The target is ribosome-binding factor A, a bacterial protein that helps the small ribosomal subunit mature. The site spans a helix and the turn after it, the neighbouring strands, and one face of a long helix later in the chain.

Target sequence: MKPIRLARIASQLREEISRIIQFDLKDPRIGSLTVLAVEPTEDLKECKVFVSIMGDEANQRTSLRGLEAARGKIQALLSTQIQLRETPILRFELDESQQRTQAIEEKIRAARAEDELAALEREKRGTPAETEPDSDDDLATS

The starting design was a 66-residue minibinder with two helices: SEAERRAIERLRLLFYLERTLRERLALVQEHKRRGPGGENERDYRRQARRLIRRIFRYLDRIAALQ

Computed backbone of the complex, before any changes:
């Protein structure tokens, strides 16, 4: 299959799967999930679905199990929405990039509090940071 | 460098994405607390759809930087 067509199908799958999960299942454990990406195979027999689940690890596992239990319903609803010869088998995976976003937020907040302008100026102009405070030379002689 | 600027912009987009995901979670939780209602349901669906479109725009921009 051509890459452009596969990308178009992937975009359609992301849209339809997200709509089903958010509005059509009426399960509150699943409705709080967010579909981030889908990766169908070229033969369209399988499709990975990456989801975001807020909360601690135990809540994420419970919600993912609920999503897996609903897979048959999701695939049945999806088959009514798409015109593929076969509905791909969905494989749900947790996207863990959210934990890194918290670390990034703390970095940005720290940079803003101390030297956000200095960092932006350095990146923009290449001006070096201010020199370190003076200290005595090493064993100066002569 | 250009690579460092792209990495910083990608990190900024990830930050905004995470805030939007949290905003969506709060919307879902508030809707669950209020229970179903006619105009509340239409308002919820409109807001939820807007947040999902914003999430997809962030995701697409992040992918374009890779």
């Amino acid at each position: 299959m051509k890459p452009i067509r596969l990308a178009r199908i992937a975009s359609q799958l992301r849209e339809e799967i997200s709509r089903i999960i958010q509005f059509d299942l009426k399960d509150p454990r699943i409705g709080s999930l967010t579909v981030l990406a889908v990766e169908p195979t070229e033969d369209l027999k399988e499709c990975k679905v990456f989801v975001s689940i807020m909360g601690d690890e135990a809540n994420q596992r419970t919600s993912l199990r609920g999503l897996e239990a609903a897979r048959g319903k999701i695939q049945a609803l999806l088959s009514t929405q798409i015109q593929l010869r076969e509905t791909p088998i969905l494989r749900f995976e947790l996207d863990e990039s959210q934990q890194r976003t918290q670390a990034i937020e703390e970095k940005i907040r720290a940079a803003r509090a101390e030297d956000e302008l200095a960092a932006l100026e350095r990146e923009k102009r290449g001006t070096p940071a201010e020199t370190e405070p003076d200290s005595d030379d090493d064993l100066a002689t002569s | 460098s250009e690579a460092e600027r792209r990495a910083i912009e990608r990190l900024r987009l990830l930050f905004y994405l995470e805030r939007t995901l949290r905003e969506r979670l709060a919307l879902v939780q508030e809707h669950k607390r209020r229970g179903p209602g006619g105009e509340n349901e239409r308002d919820y669906r409109r807001q939820a759809r807007r947040l999902i479109r914003r999430i997809f725009r962030y995701l697409d921009r992040i992918a374009a930087l890779q």

All structures and effects described here are predictions, and none rests on a measurement.

At the start, the binder's first helix ran from target I104 and I108, past M54 and T34, to P28. Its second helix lay along target R14, S18, Q22 and F23. Each candidate was made from the best design so far, called the parent, and compared with it.

## Candidate 1: position 45

The first change was R to H at position 45, in the second helix, where the arginine rested against target F23. Predicted binding was weaker, and the parent was kept. The variant could not be placed on the target with confidence, but histidine may lack the reach to cover the aromatic ring as arginine did.

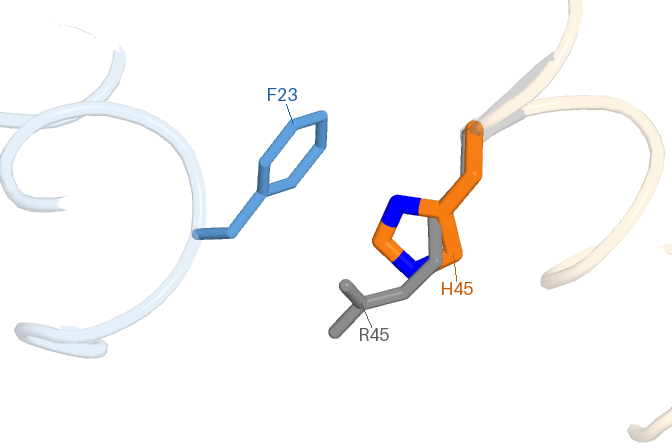
R to H at position 45 near target F23, laid onto the parent's pose, with the old side chain gray, the new one orange and target residues blue. These views use one predicted model apiece and draw its polar contacts as dashes; the text follows the consensus of the predictions, so the two can differ.

## Candidate 2: position 48

About a turn further along, binder A48 also touched target F23. The change, A to Y at position 48, was computed to be highly unfavorable and was dropped. No reliable pose emerged. Alanine lets a helix approach its partner closely, and there was probably no room here for a tyrosine ring.

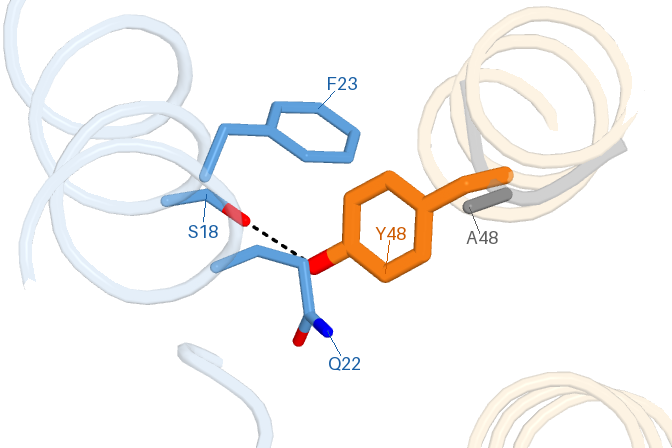
A to Y at position 48, with target S18, Q22 and F23.

## Candidate 3: position 22

R to F at position 22 replaced a first-helix arginine that lay against target M54. This was predicted to impair binding, so the arginine stayed. Phenylalanine often pairs well with methionine, yet the binder's placement became uncertain. Perhaps the broad, rigid ring fitted this spot poorly.

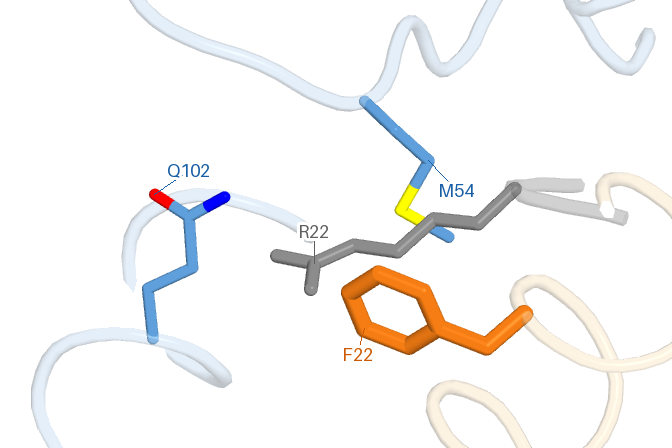
R to F at position 22, with target M54 and Q102.

## Candidate 4: position 32

Near the end of the first helix, binder K32 leaned on target P28. With K to M at position 32, predicted binding was about the same, and the parent stood. Methionine still met the proline, while the pose shifted and binder L14 lost touch with target I104. The contact with P28 apparently did not require a positive charge.

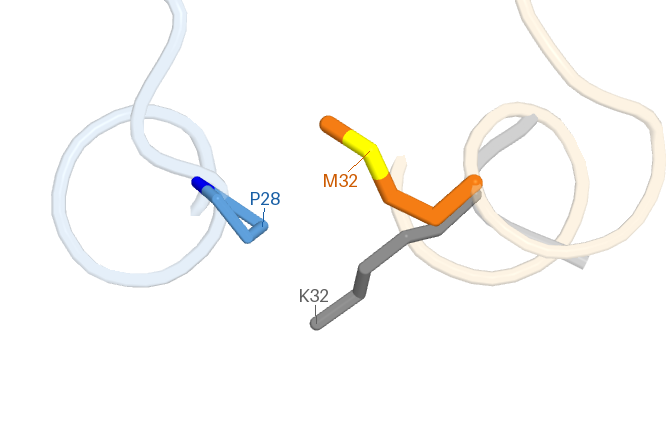
K to M at position 32 beside target P28, with the parent laid onto the new pose.

## Candidate 5: position 32

K to E at position 32 reversed the charge of the same lysine next to target P28. The change was computed to be roughly neutral and was not carried forward. Glutamate kept the proline contact. Elsewhere, binder F56 reached target E15, binder E18 was no longer close to target E105, and binder R24 and I52 both let go of target Q22. Since positive, neutral and negative side chains fared alike, P28 probably just meets the carbon stem they share.

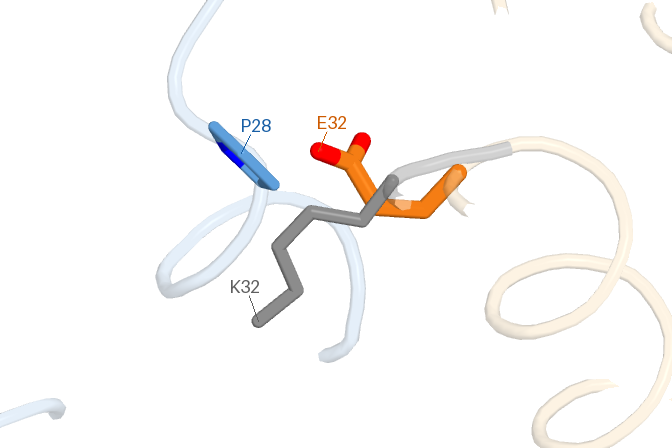
K to E at position 32, with target P28.

## Candidate 6: position 56

In the second helix, F to I at position 56 removed a ring that lay across target R14 and S18. This candidate was expected to be a much weaker binder and was set aside. It had no dependable pose. Isoleucine is hydrophobic too, so the loss more likely reflects shape: a short, branched side chain cannot offer a flat face to the stem of an arginine.

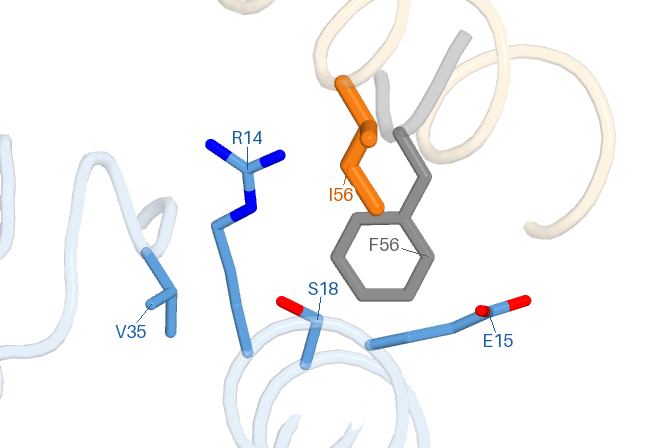
F to I at position 56, with target R14, E15, S18 and V35.

## Candidate 7: position 24

Binder R24, in the first helix, hydrogen-bonded to target Q22 and T34 and to the backbone of G31, S32 and L33. R to Y at position 24 was predicted to weaken binding, and the parent was retained. The complex was too uncertain to read new contacts from. A single hydroxyl on a stiff ring is presumably a poor substitute for a flexible, charged donor among these polar groups.

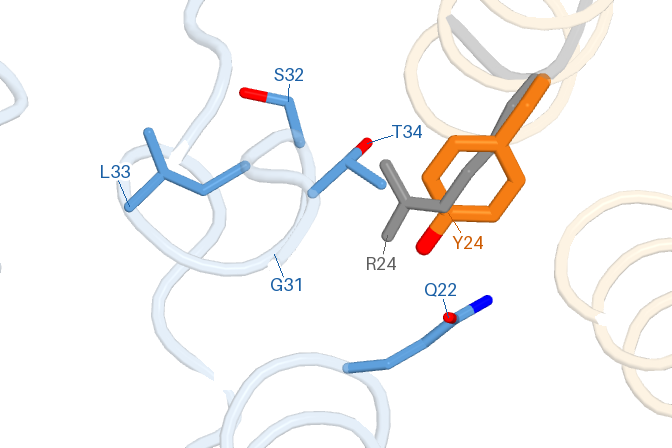
R to Y at position 24, laid onto the parent's pose, with target Q22, G31, S32, L33 and T34.

## Candidate 8: position 52

Next came I to N at position 52, where the second helix pressed against target Q22. Predicted binding was far weaker, so isoleucine remained. No convincing arrangement was found for the variant. Although glutamine has a polar tip, its stem can pack against nonpolar groups. Asparagine offers less such surface and is a poorer helix former, and either could have mattered.

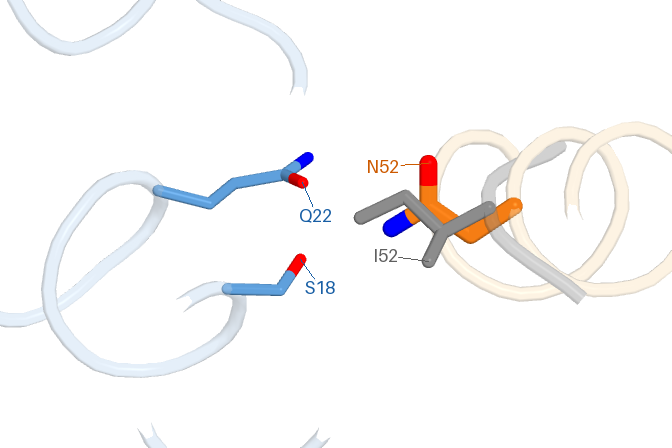
I to N at position 52, laid onto the parent's pose, with target S18 and Q22.

## Candidate 9: position 18

Binder E18, midway along the first helix, touched target T101 and sat close to target E105. E to Q at position 18 was predicted to improve binding, and this candidate became the parent. Glutamine kept the T101 contact, and binder F56 gained one with target E15. The likely benefit was relief of repulsion from E105, since the amide preserves glutamate's size and shape without its negative charge.

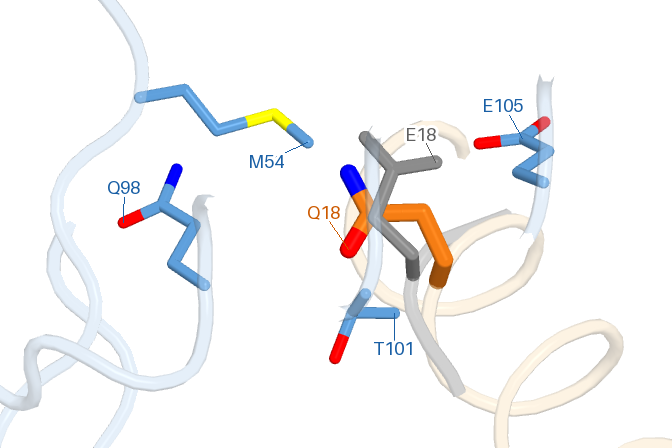
E to Q at position 18, with target M54, Q98, T101 and E105.

## Candidate 10: position 56

F to I at position 56 was now made in the parent carrying Q18, where the ring contacted target R14, E15 and S18. It was again computed to be strongly unfavorable, and phenylalanine was kept. As before, the binder had no well-defined placement. The same result in two backgrounds strengthens the case that the ring itself matters.

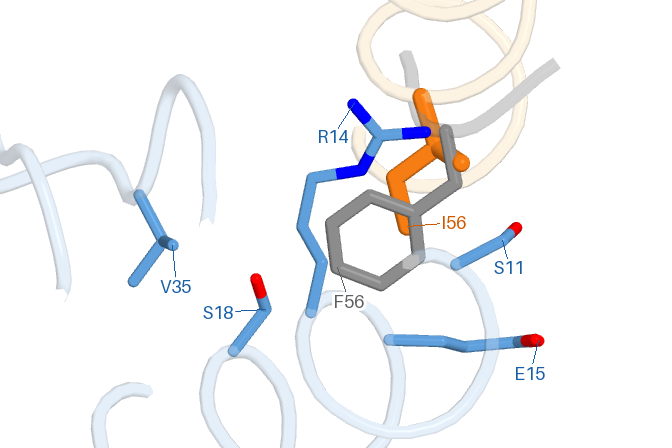
F to I at position 56, with target S11, R14, E15, S18 and V35.

## Candidate 11: position 59

Late in the second helix, binder L59 sat against L36 on a target strand. L to A at position 59 was predicted to strengthen binding greatly, giving a new parent with both Q18 and A59.

Alanine only grazed L36, and the binder shifted. Binder L21 gained contact with target S52, and binder R24 settled against target T34. A salt bridge from binder R22 to target E105 was lost, as were hydrogen bonds from binder R24 and Y44 to target Q22. These exchanges do not by themselves explain so large a gain. One reading is that leucine had acted as a wedge, and trimming it let the helices seat better on the strands.

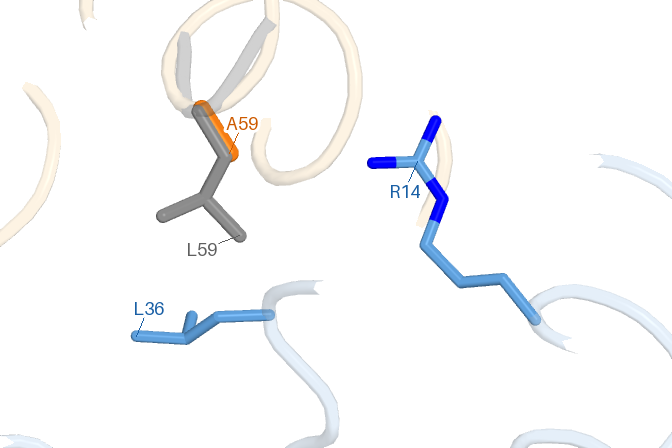
L to A at position 59 near target R14 and L36, with the parent laid onto the new pose.

## Candidate 12: position 56

In the shifted parent, binder F56 still lay on target R14. F to E at position 56 made predicted binding much weaker and was discarded. The binder took a different pose, in which the glutamate formed a salt bridge with target R112. One might have expected it to pair with R14, but an opposite charge apparently could not replace the ring's packing there.

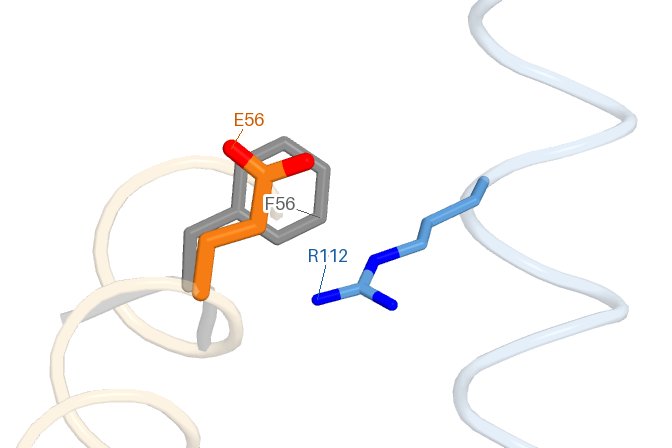
F to E at position 56 and target R112, with the parent laid onto the new pose.

## Candidate 13: position 45

R to Q at position 45 altered the arginine covering target F23. The result was expected to be a weaker binder, leaving the parent in place. Glutamine still touched F23, so the contacts alone do not account for the loss. Together with the histidine result, it suggests that arginine's length or its positive charge, which can interact favorably with an aromatic face, is useful here.

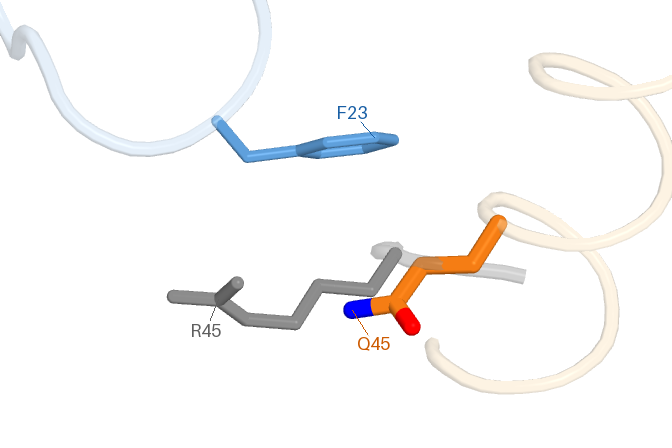
R to Q at position 45, with target F23.

## Candidate 14: position 24

Binder R24 now rested on target T34, hydrogen-bonding to it and to the backbone of G31, S32 and L33. In this setting, R to Y at position 24 was computed to be unfavorable and was not kept. Tyrosine bonded only to the G31 backbone. Binder K32 gained a hydrogen bond to the backbone of target P28, but that seemingly did not make up for the reduced network.

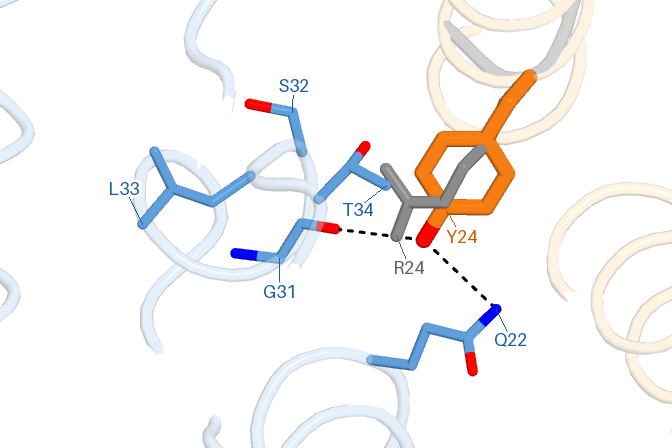
R to Y at position 24 among target Q22, G31, S32, L33 and T34, with the parent laid onto the new pose.

## Candidate 15: position 24

R to K at position 24 replaced the same arginine, held by target T34 and the backbone from G31 to L33. Predicted binding was stronger, and K24 joined Q18 and A59 in the parent.

Lysine gave up the bond to S32, kept the other contacts and added a hydrogen bond to target Q22. Nearby, binder Y44 regained its bond to Q22, and binder R49 came against target F23. The compact ammonium group may fit among these acceptors better than a broad guanidinium, while keeping the charge and flexibility that tyrosine lacked.

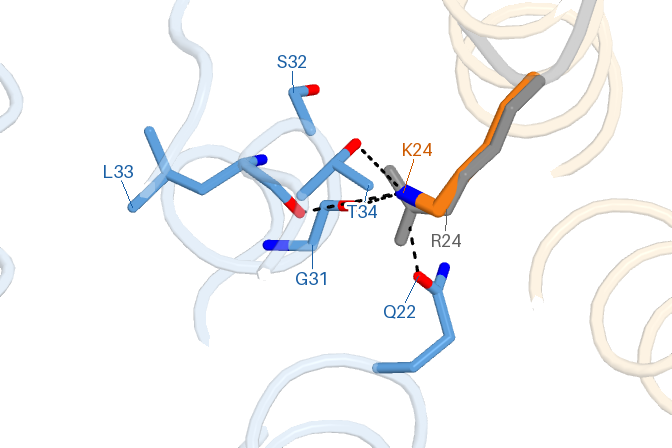
R to K at position 24, with target Q22, G31, S32, L33 and T34.

## Candidate 16: position 24

K to G at position 24 removed the side chain that linked target Q22 and T34 with the backbone of G31 and L33. This was predicted to impair binding severely, and lysine stayed. The variant gave no trustworthy pose. Glycine has nothing to reach those partners with, and it may also have loosened the first helix.

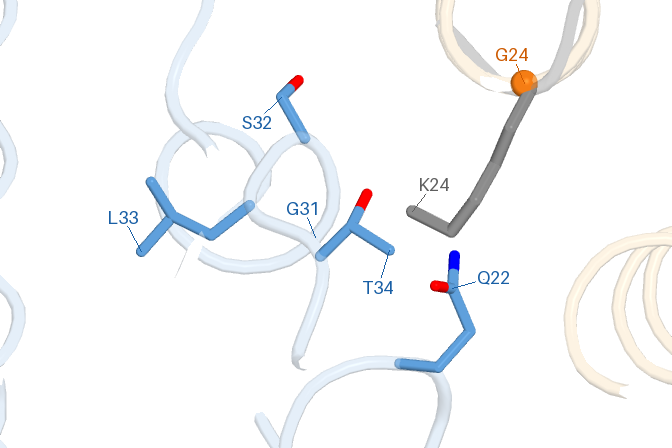
K to G at position 24, laid onto the parent's pose, with target Q22, G31, S32, L33 and T34.

## Candidate 17: position 22

Binder R22 still lay against target M54. After R to V at position 22, predicted binding was essentially unchanged, and the parent was kept. Valine made only glancing contact with the methionine, which suggests that this contact contributed little. The earlier loss with phenylalanine may therefore have come from adding the ring more than from removing arginine, though the parents differed.

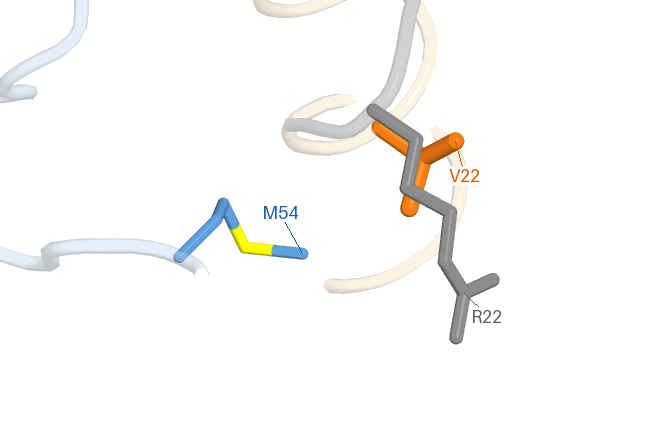
R to V at position 22, with target M54.

## Candidate 18: position 10

Early in the first helix, binder R10 touched target I104 and lay near the positive charge of target K107. R to F at position 10 was computed to make little difference and was not adopted. Phenylalanine kept the I104 contact and removed the pairing of like charges. Possibly that repulsion was mild, since long, flexible side chains can turn their charges toward water.

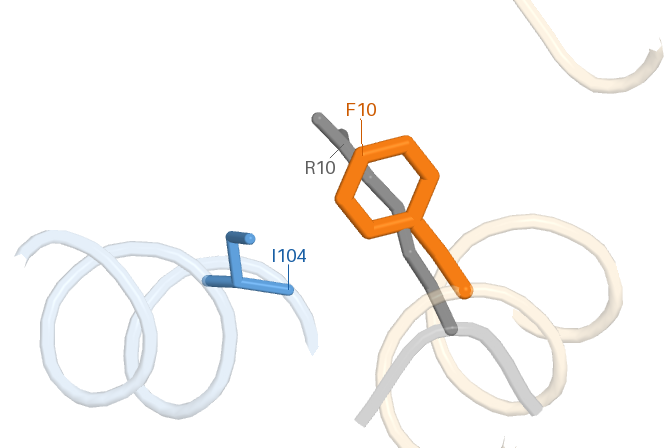
R to F at position 10, with target I104.

## The resulting design

The best design was candidate 15: SEAERRAIERLRLLFYLQRTLREKLALVQEHKRRGPGGENERDYRRQARRLIRRIFRYADRIAALQ

It combined E to Q at position 18, R to K at position 24 and L to A at position 59. Its interface was modelled with confidence, and its predicted binding was much stronger than that of the starting design.

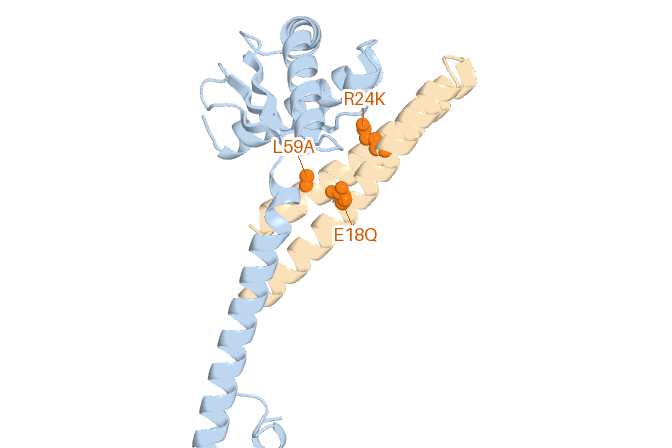
The whole final complex, with the target pale blue, the binder pale orange and the side chains that differ from the start as orange spheres.

## What this target wants from a binder

The predictions favor a flexible, positively charged donor at binder position 24, reaching target Q22, T34 and the backbone around G31 to L33. Lysine did best, ahead of arginine. Along the second helix they favor arginine at 45 and a small residue at 48 against target F23, a nonpolar side chain such as isoleucine at 52 against Q22, and phenylalanine at 56 against R14. Alanine was much preferred to leucine at 59, opposite target L36, and neutral glutamine was preferred to glutamate at 18, which began near target E105.

In the final model, binder A7, I8 and L11 also covered target I108, binder L21 and I55 met target T34, and binder E4 and D60 formed salt bridges with target R112 and R14, respectively. These positions were never varied, so their importance is untested. Binder positions 10 and 32 tolerated the changes tried, and position 22 accepted valine.

The predictions argue against bulk at binder positions 48 and 59, phenylalanine at 22, a negative charge at 18, and tyrosine or glycine at 24. They also disfavor histidine or glutamine at 45, a short polar residue at 52, and giving up the ring at 56, whether for a branched hydrophobic side chain or for a seemingly complementary charge.